# Stepwise edits to a nanobody against a SiaC family protein

The target was a SiaC family regulatory phosphoprotein domain-containing protein from Eubacteriales, possibly one domain of it. The site lay mainly on β-strands, with a few adjoining loop residues. All structures and binding outcomes were predicted from modeled complexes, and none was measured.

Target sequence: MFDICIEKTKSSPQVSYDNELNVLNIEGESYPENAFKFYEPLFGWMDEYFKAEGRRLQVDIGLVYLNTSSIKCIMDMIYRLEQESCKGHNIAVNWYYDKRNRNIKECGIELQEDLESEMAFNIIEVQAQE

Starting nanobody (VHH): QVQLVESGGGLVQAGGSLRLSCAASGIPFKFYIMAWYRQDPGKQRALVARITMNGSTNYDDSVKGRFTISRDNAKNTVHLQMNSLKPEDTAVYYCNADLLVFSLNYWGQGTQVTVSS

Predicted complex (target, then binder):
């Protein structure tokens, strides 16, 4: 159906869709041996998800580390979301970063600056307790 | 720092009403799922009502039709309107803020609601 659930590992994030909220969550660290192979199921899920018209999707990204190949996969994901947004789907991307993680903040800002559309892309600071 | 401060609890006669309020600070409030939980002595906290970022709501069956959760993102507050109160509603009520990303979860100190017969 429209369900995706990839369990978090030390080197790869959790990827899950919440059908009640229409939220795709990507959380953790991303430095898998083959980033293209890791993210391929997500791209397949997105293709299926947007086959119906007028879909709604919130993409919550809580990555605390990305290697270069993962950044490229995330850039491709965002490009694909932009294409779907231009087709009329209601899409927002939320990029979360810990206050102390300047590298992730700057990565999110660069991705936001590279947008070629009016798709919502929010940079959101969080602060972990202790 | 993050704070959730409940108010509006107290003693009320059965059939009466109370309105609980929770003021949040130190979080980007509109992105959090807000909820009210309650705890009877000797039991675990139980969900009463939940409201998402988009305003969608879920209620425990025992309060459906009597309680209403609402949020005001401009004031960073969430409310629980409790009508037709029963003695079984007596509990400590806790405000909860939950962000699925990072599994960030915050609790208030709780406010006592006591419903007398």

The binder initially engaged the target through all three complementarity-determining loops (CDR1 to CDR3). Each step was made from, and compared with, the best design so far, termed the parent sequence.

## Step 1: L100I and L104Y

L to I at position 100 with L to Y at position 104 was predicted to be unfavorable. In the parent's CDR3, L100 grazed target D18, L21, N25 and E27, while L104 rested on target V126. The variant could not be placed reliably, leaving the decline unexplained.

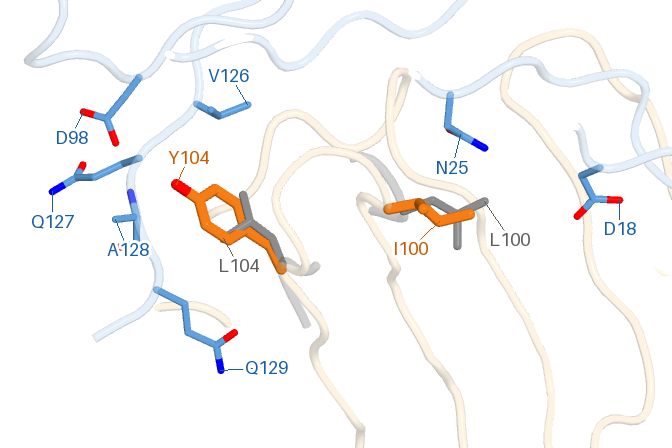
Binder edits L100I and L104Y (old side chains gray, new ones orange) are shown with target D18, N25 and V126 (blue). Throughout, dashed lines are the polar contacts of just the one model drawn; a bond that most other predictions lack is treated as absent in the text.

## Step 2: F31S and F102L

With F to S at position 31 and F to L at position 102, predicted affinity sank far below that of the parent sequence. CDR1 F31 had contacted target N94 and I124, and CDR3 F102 had covered target G62, V64, Y96 and V126. No dependable pose emerged, possibly because removing both rings cost too much packing surface.

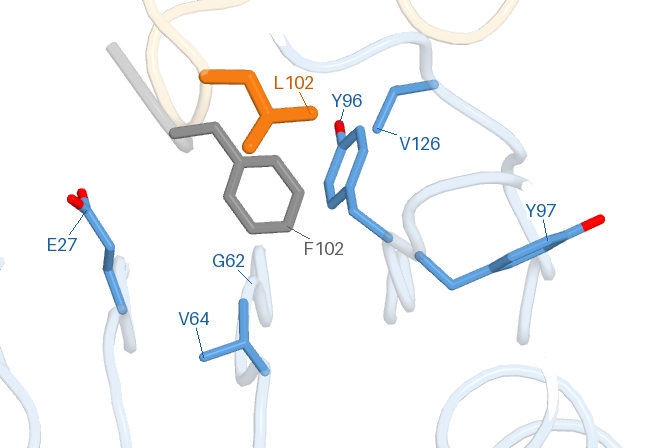
Binder F102L is shown with target G62, V64, Y96 and V126.

## Step 3: P28F and F102L

As long as it carried P to F at position 28 and F to L at position 102, the binder was expected to underperform the parent sequence severely. CDR1 P28 had lain against target I124, and the variant's placement was uncertain. The repeated loss of the ring at 102 was a plausible cause, although that edit was not isolated.

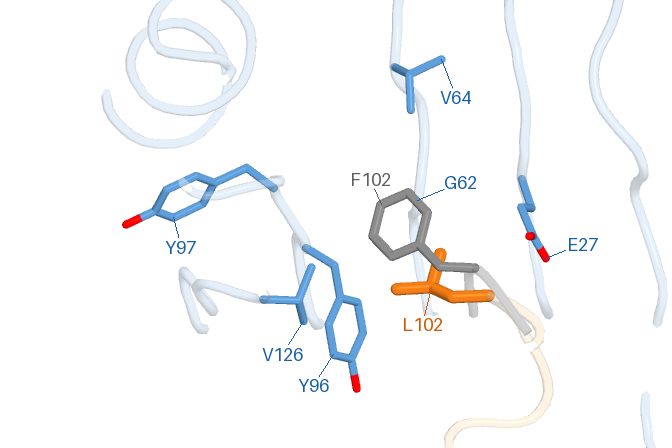
Binder F102L, overlaid on the parent's pose, is shown with target V64, Y96 and V126.

## Step 4: P28V and F31H

For P to V at position 28 with F to H at position 31, the prediction was strongly unfavorable. Both original residues had met target I124, and no reliable pose was found even with binder F102 intact. CDR1 may have needed the rigid proline, the nonpolar ring or both.

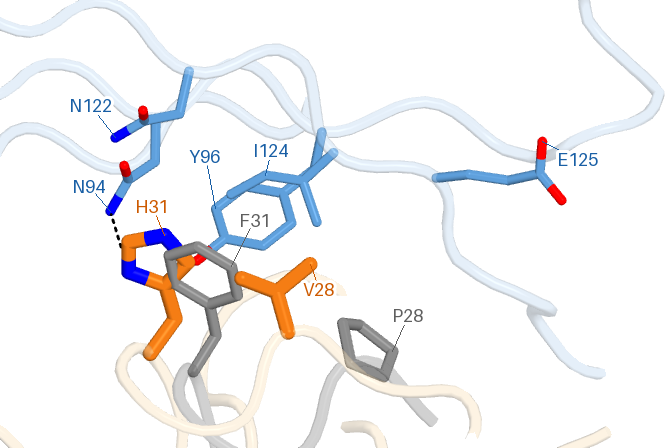
Binder P28V and F31H are shown with target N94, N122 and I124.

## Step 5: N54M

N to M at position 54 raised predicted affinity above that of the parent sequence and was carried forward. In CDR2, asparagine had hydrogen-bonded to target R56, whereas methionine spread across target R56, Q58, N90, I91 and A92. Its flexible, nonpolar chain probably suited the aliphatic parts of this largely polar patch. Elsewhere, binder F31, R50 and M53 gained packing, while binder Y106 lost a hydrogen bond to the target Q127 backbone.

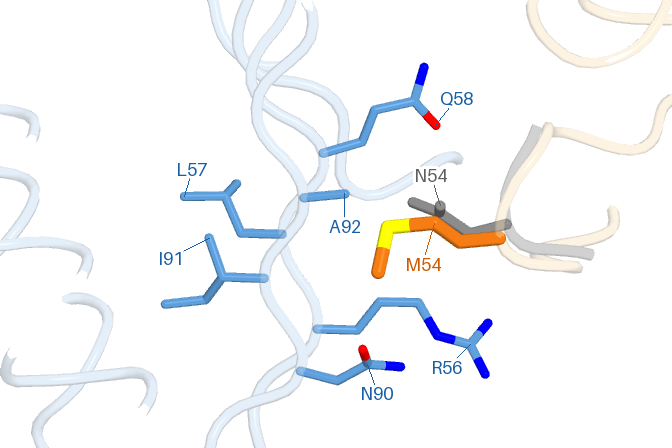
Binder N54M is shown with target R56, Q58 and I91, with the earlier binder overlaid on the new pose.

## Step 6: R50Y

With R to Y at position 50 included, the binder was expected to trail the parent sequence by a wide margin. This CDR2 position stayed against target L21, but its salt bridge to target E20 became a hydrogen bond, and binder T52, M53 and M54 lost packing. A neutral ring apparently could not replace the positive charge beside this acidic residue.

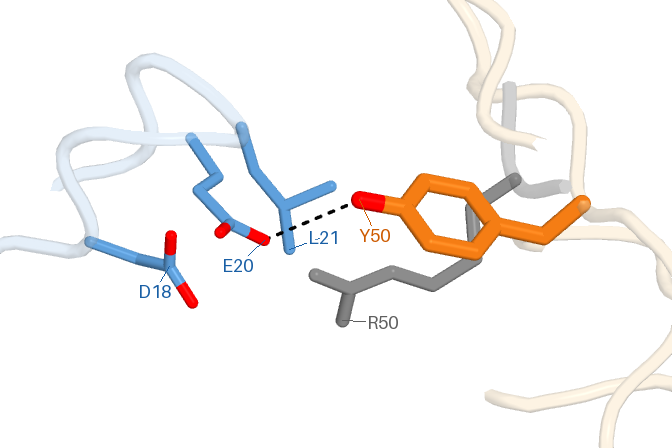
Binder R50Y is shown with target D18, E20 and L21.

## Step 7: F31W and V101H

F to W at position 31 with V to H at position 101 was computed to be highly unfavorable. Binder F31 had touched target N94, N122 and I124, and CDR3 V101 had sat against target D60, G62 and Y96. The larger replacements may have crowded the interface, but no trustworthy pose was available to show this.

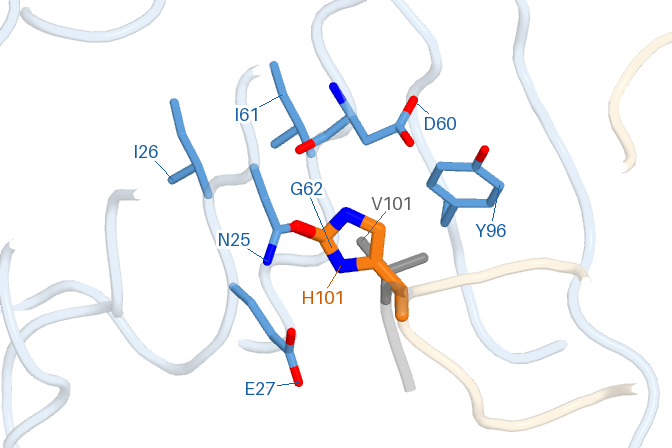
Binder V101H is shown with target D60, G62 and Y96.

## Step 8: V101I and F102N

After V to I at position 101 and F to N at position 102, modeled affinity fell far below that of the parent sequence. Both original side chains had lain on target G62 and Y96, and the variant had no well-defined pose. Small, polar asparagine seemed a poor substitute for the ring, though isoleucine may also have contributed.

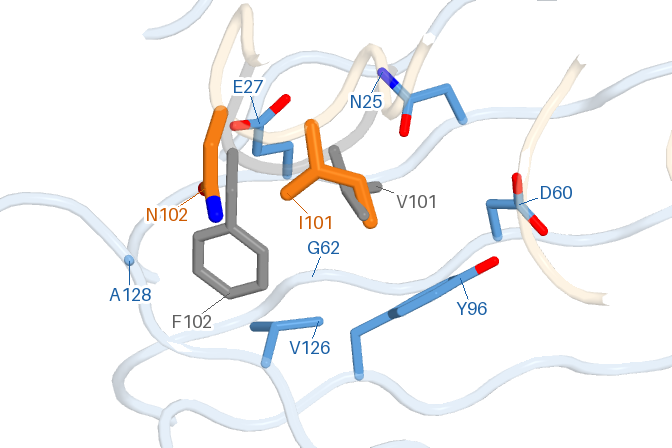
Binder V101I and F102N, overlaid on the parent's pose, are shown with target G62, Y96 and V126.

## Step 9: D98G and F102Y

Given D to G at position 98 and F to Y at position 102, the binder was predicted to outbind the parent sequence, and both edits were kept. Tyrosine preserved the ring's packing and added a hydrogen bond to the backbone of target D98. The binder's F31 backbone also bonded to target Y96, and its L100 settled against target N25. Binder position 98, in CDR3, made no stable target contact in either form, but glycine could have altered the loop's flexibility, so the gain belonged to the pair.

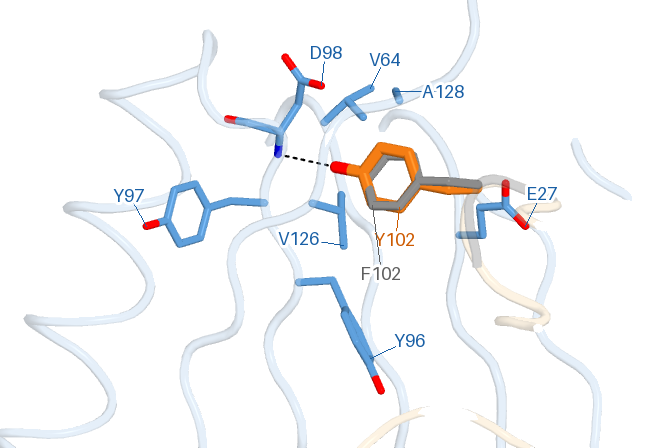
Binder F102Y is shown with target V64, Y96, D98 and V126.

## Step 10: T57D and V101K

The prediction for T to D at position 57 with V to K at position 101 was markedly unfavorable. CDR2 position 57 only brushed the target in either form. Lysine added hydrogen bonds to target N25 and the D60 backbone, but lost valine's packing on target E27. Binder P28, F31 and I33 also lost contacts, suggesting that the edits disturbed CDR1.

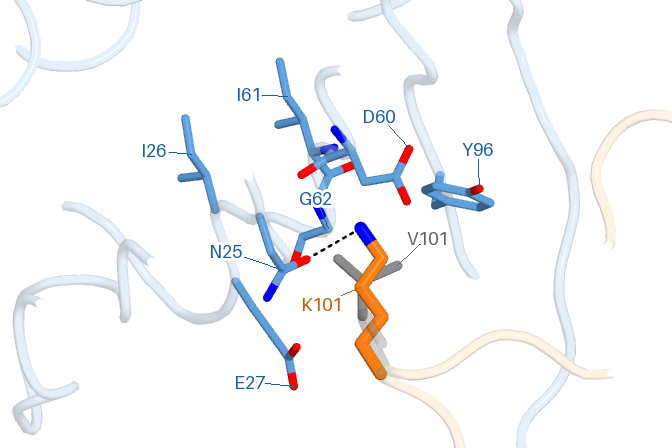
Binder V101K is shown with target N25, E27, D60 and Y96.

## Step 11: M53Q and L100R

M to Q at position 53 with L to R at position 100 lifted predicted affinity above that of the parent sequence, and both were carried forward. In CDR2, glutamine exchanged packing on target Q58 and N94 for a hydrogen bond to N94. Arginine stayed against target N25 and formed a salt bridge with target E27. Each found a complementary polar partner, and their contributions were not separated.

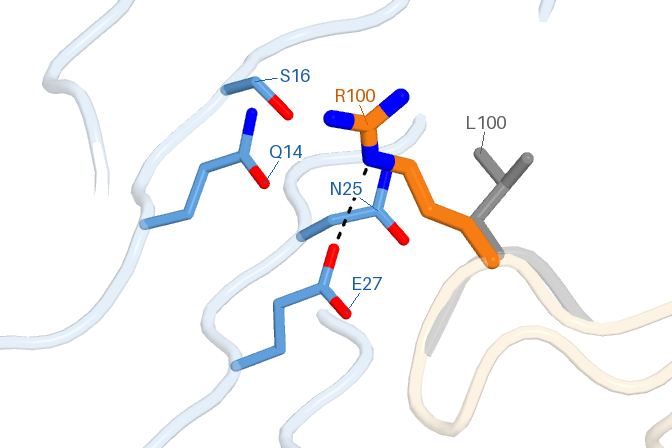
Binder L100R is shown with target Q14, S16, N25 and E27.

## Step 12: M54N

As long as M to N at position 54 was included, the binder was expected to fall far short of the parent sequence. This reversion traded broad packing for a hydrogen bond to target Q58. Binder Q53 shifted from target N94 to Q58 and Y96, while binder I33 and S56 lost contacts with target L21. The new hydrogen bonds apparently did not compensate.

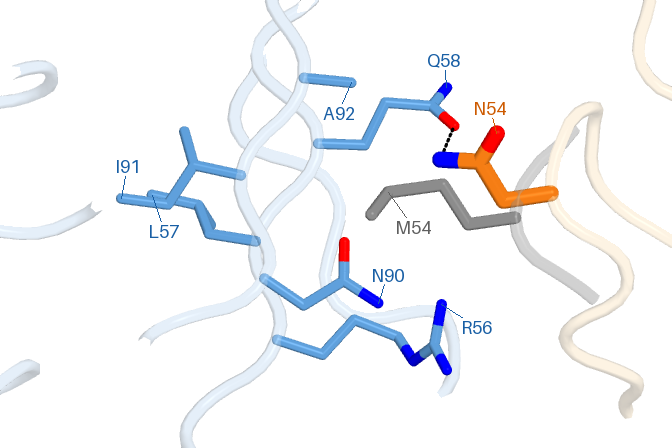
Binder M54N is shown with target R56, Q58, N90 and A92.

## Step 13: M54N and R100L

M to N at position 54 with R to L at position 100 was predicted to be very unfavorable. Asparagine packed only against target R56, and leucine touched target V23 in place of N25 and E27. CDR1 packing also receded. Because reverting position 54 alone had been so costly, the value of the lost salt bridge remained unclear.

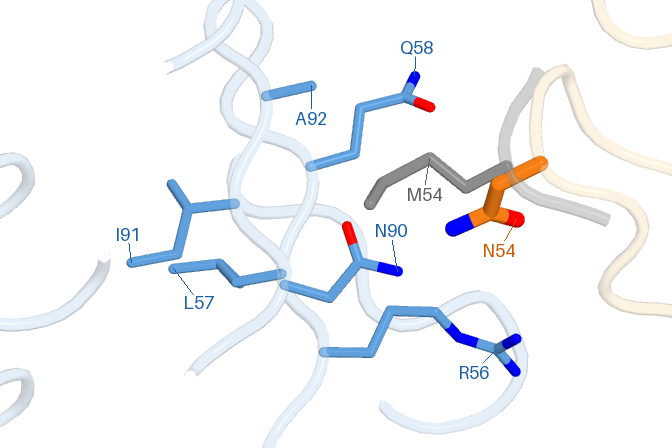
Binder M54N is shown with target R56, Q58 and I91.

## Step 14: Y106K

With Y to K at position 106, computed affinity dropped below that of the parent sequence. This CDR3 tyrosine had only skimmed target Q127 and Q129, and lysine made no persistent contact. Such marginal contacts did not explain the decline.

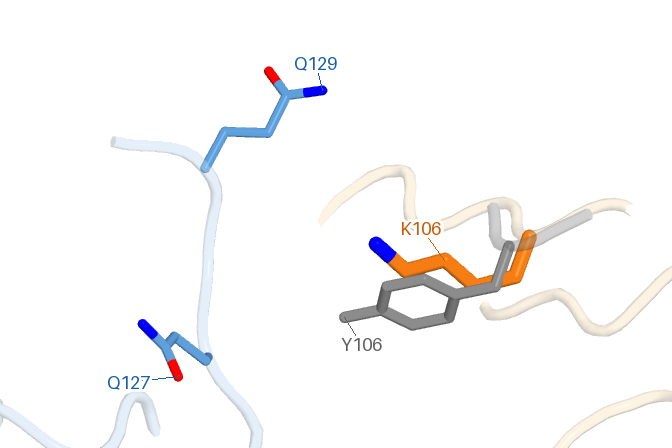
Binder Y106K is shown with target Q127 and Q129.

## Step 15: F31Q and R100H

Carrying F to Q at position 31 and R to H at position 100, the binder was expected to lag far behind the parent sequence. It could not be positioned with confidence. The edits removed a ring that had covered target Y96, N122 and I124 and put a shorter, mostly neutral residue in place of the partner for target E27. Either could have been responsible.

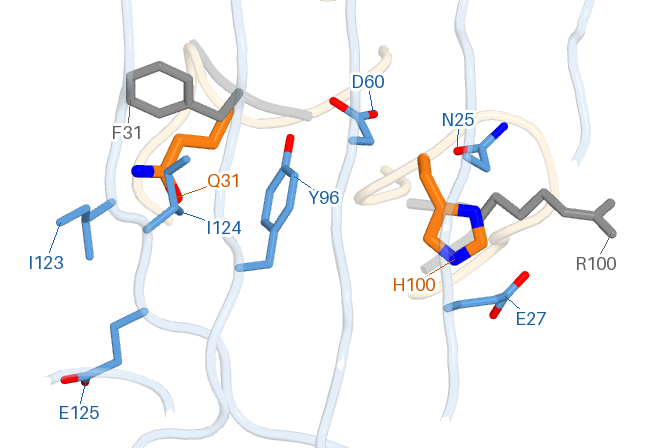
Binder F31Q and R100H, overlaid on the parent's pose, are shown with target E27, Y96 and I124.

## Step 16: Y102V

Y to V at position 102 was modeled as strongly unfavorable. Tyrosine had spanned target G62, V64, Y96, Y97, V126 and A128 and bonded to the target backbone at Y96 and D98. Valine reached only V126, and binder P28, F31 and I33 lost packing. Hydrophobicity without the ring's reach thus appeared insufficient.

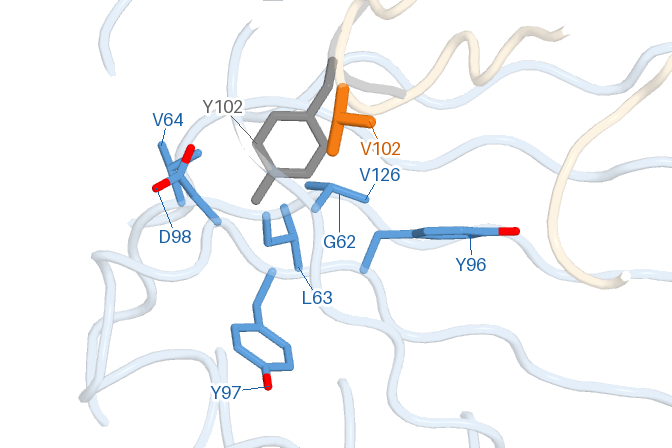
Binder Y102V is shown with target V64, Y96, D98 and V126.

## Step 17: T57V and Y102D

With T to V at position 57 and Y to D at position 102, predicted affinity sank far below that of the parent sequence. No credible pose was obtained. Binder T57 had been peripheral, so placing a short, charged residue on the ring's largely nonpolar patch was the likelier cause, though it was not tested alone.

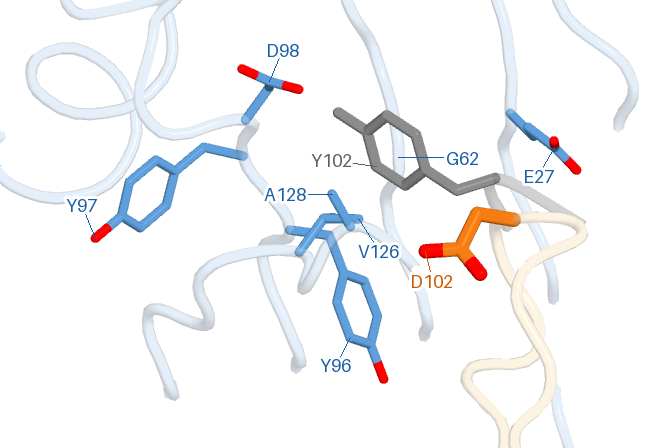
Binder Y102D is shown with target E27, Y96, D98 and V126.

## The resulting design and the target's preferences

The best design arose in step 11 and was predicted to bind far better than the start, with a confidently modeled interface. It combined M to Q at position 53, N to M at position 54, D to G at position 98, L to R at position 100 and F to Y at position 102.

Final nanobody: QVQLVESGGGLVQAGGSLRLSCAASGIPFKFYIMAWYRQDPGKQRALVARITQMGSTNYDDSVKGRFTISRDNAKNTVHLQMNSLKPEDTAVYYCNAGLRVYSLNYWGQGTQVTVSS

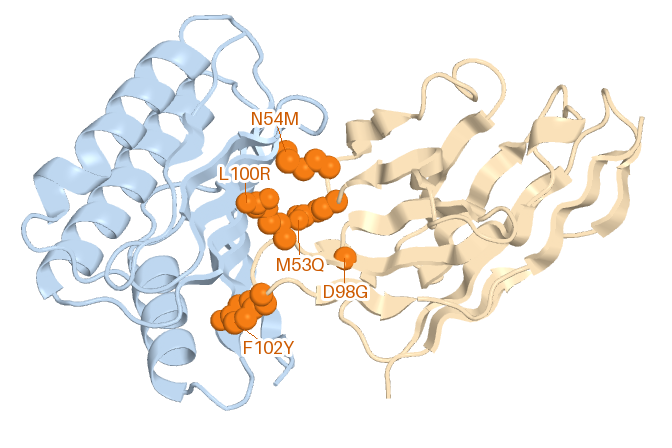
The final complex is shown with the target pale blue, the binder pale orange and side chains differing from the start as orange spheres.

On the evidence of single edits, the predictions favored an aromatic ring at binder position 102 against target V64, Y96 and V126, a flexible nonpolar chain at 54 across target R56, Q58 and N90 to A92, and arginine at 50 beside target D18 and E20. They also preferred tyrosine to lysine at binder position 106, for unclear reasons.

Paired edits gave less direct support to binder P28 and F31 on target I124, compact V101 against target G62 and Y96, Q53 and R100 as polar partners for target N94 and E27, and binder G98 together with Y102. The predictions disfavored removing the ring at 102, neutralizing position 50, and gaining hydrogen bonds at the expense of established packing.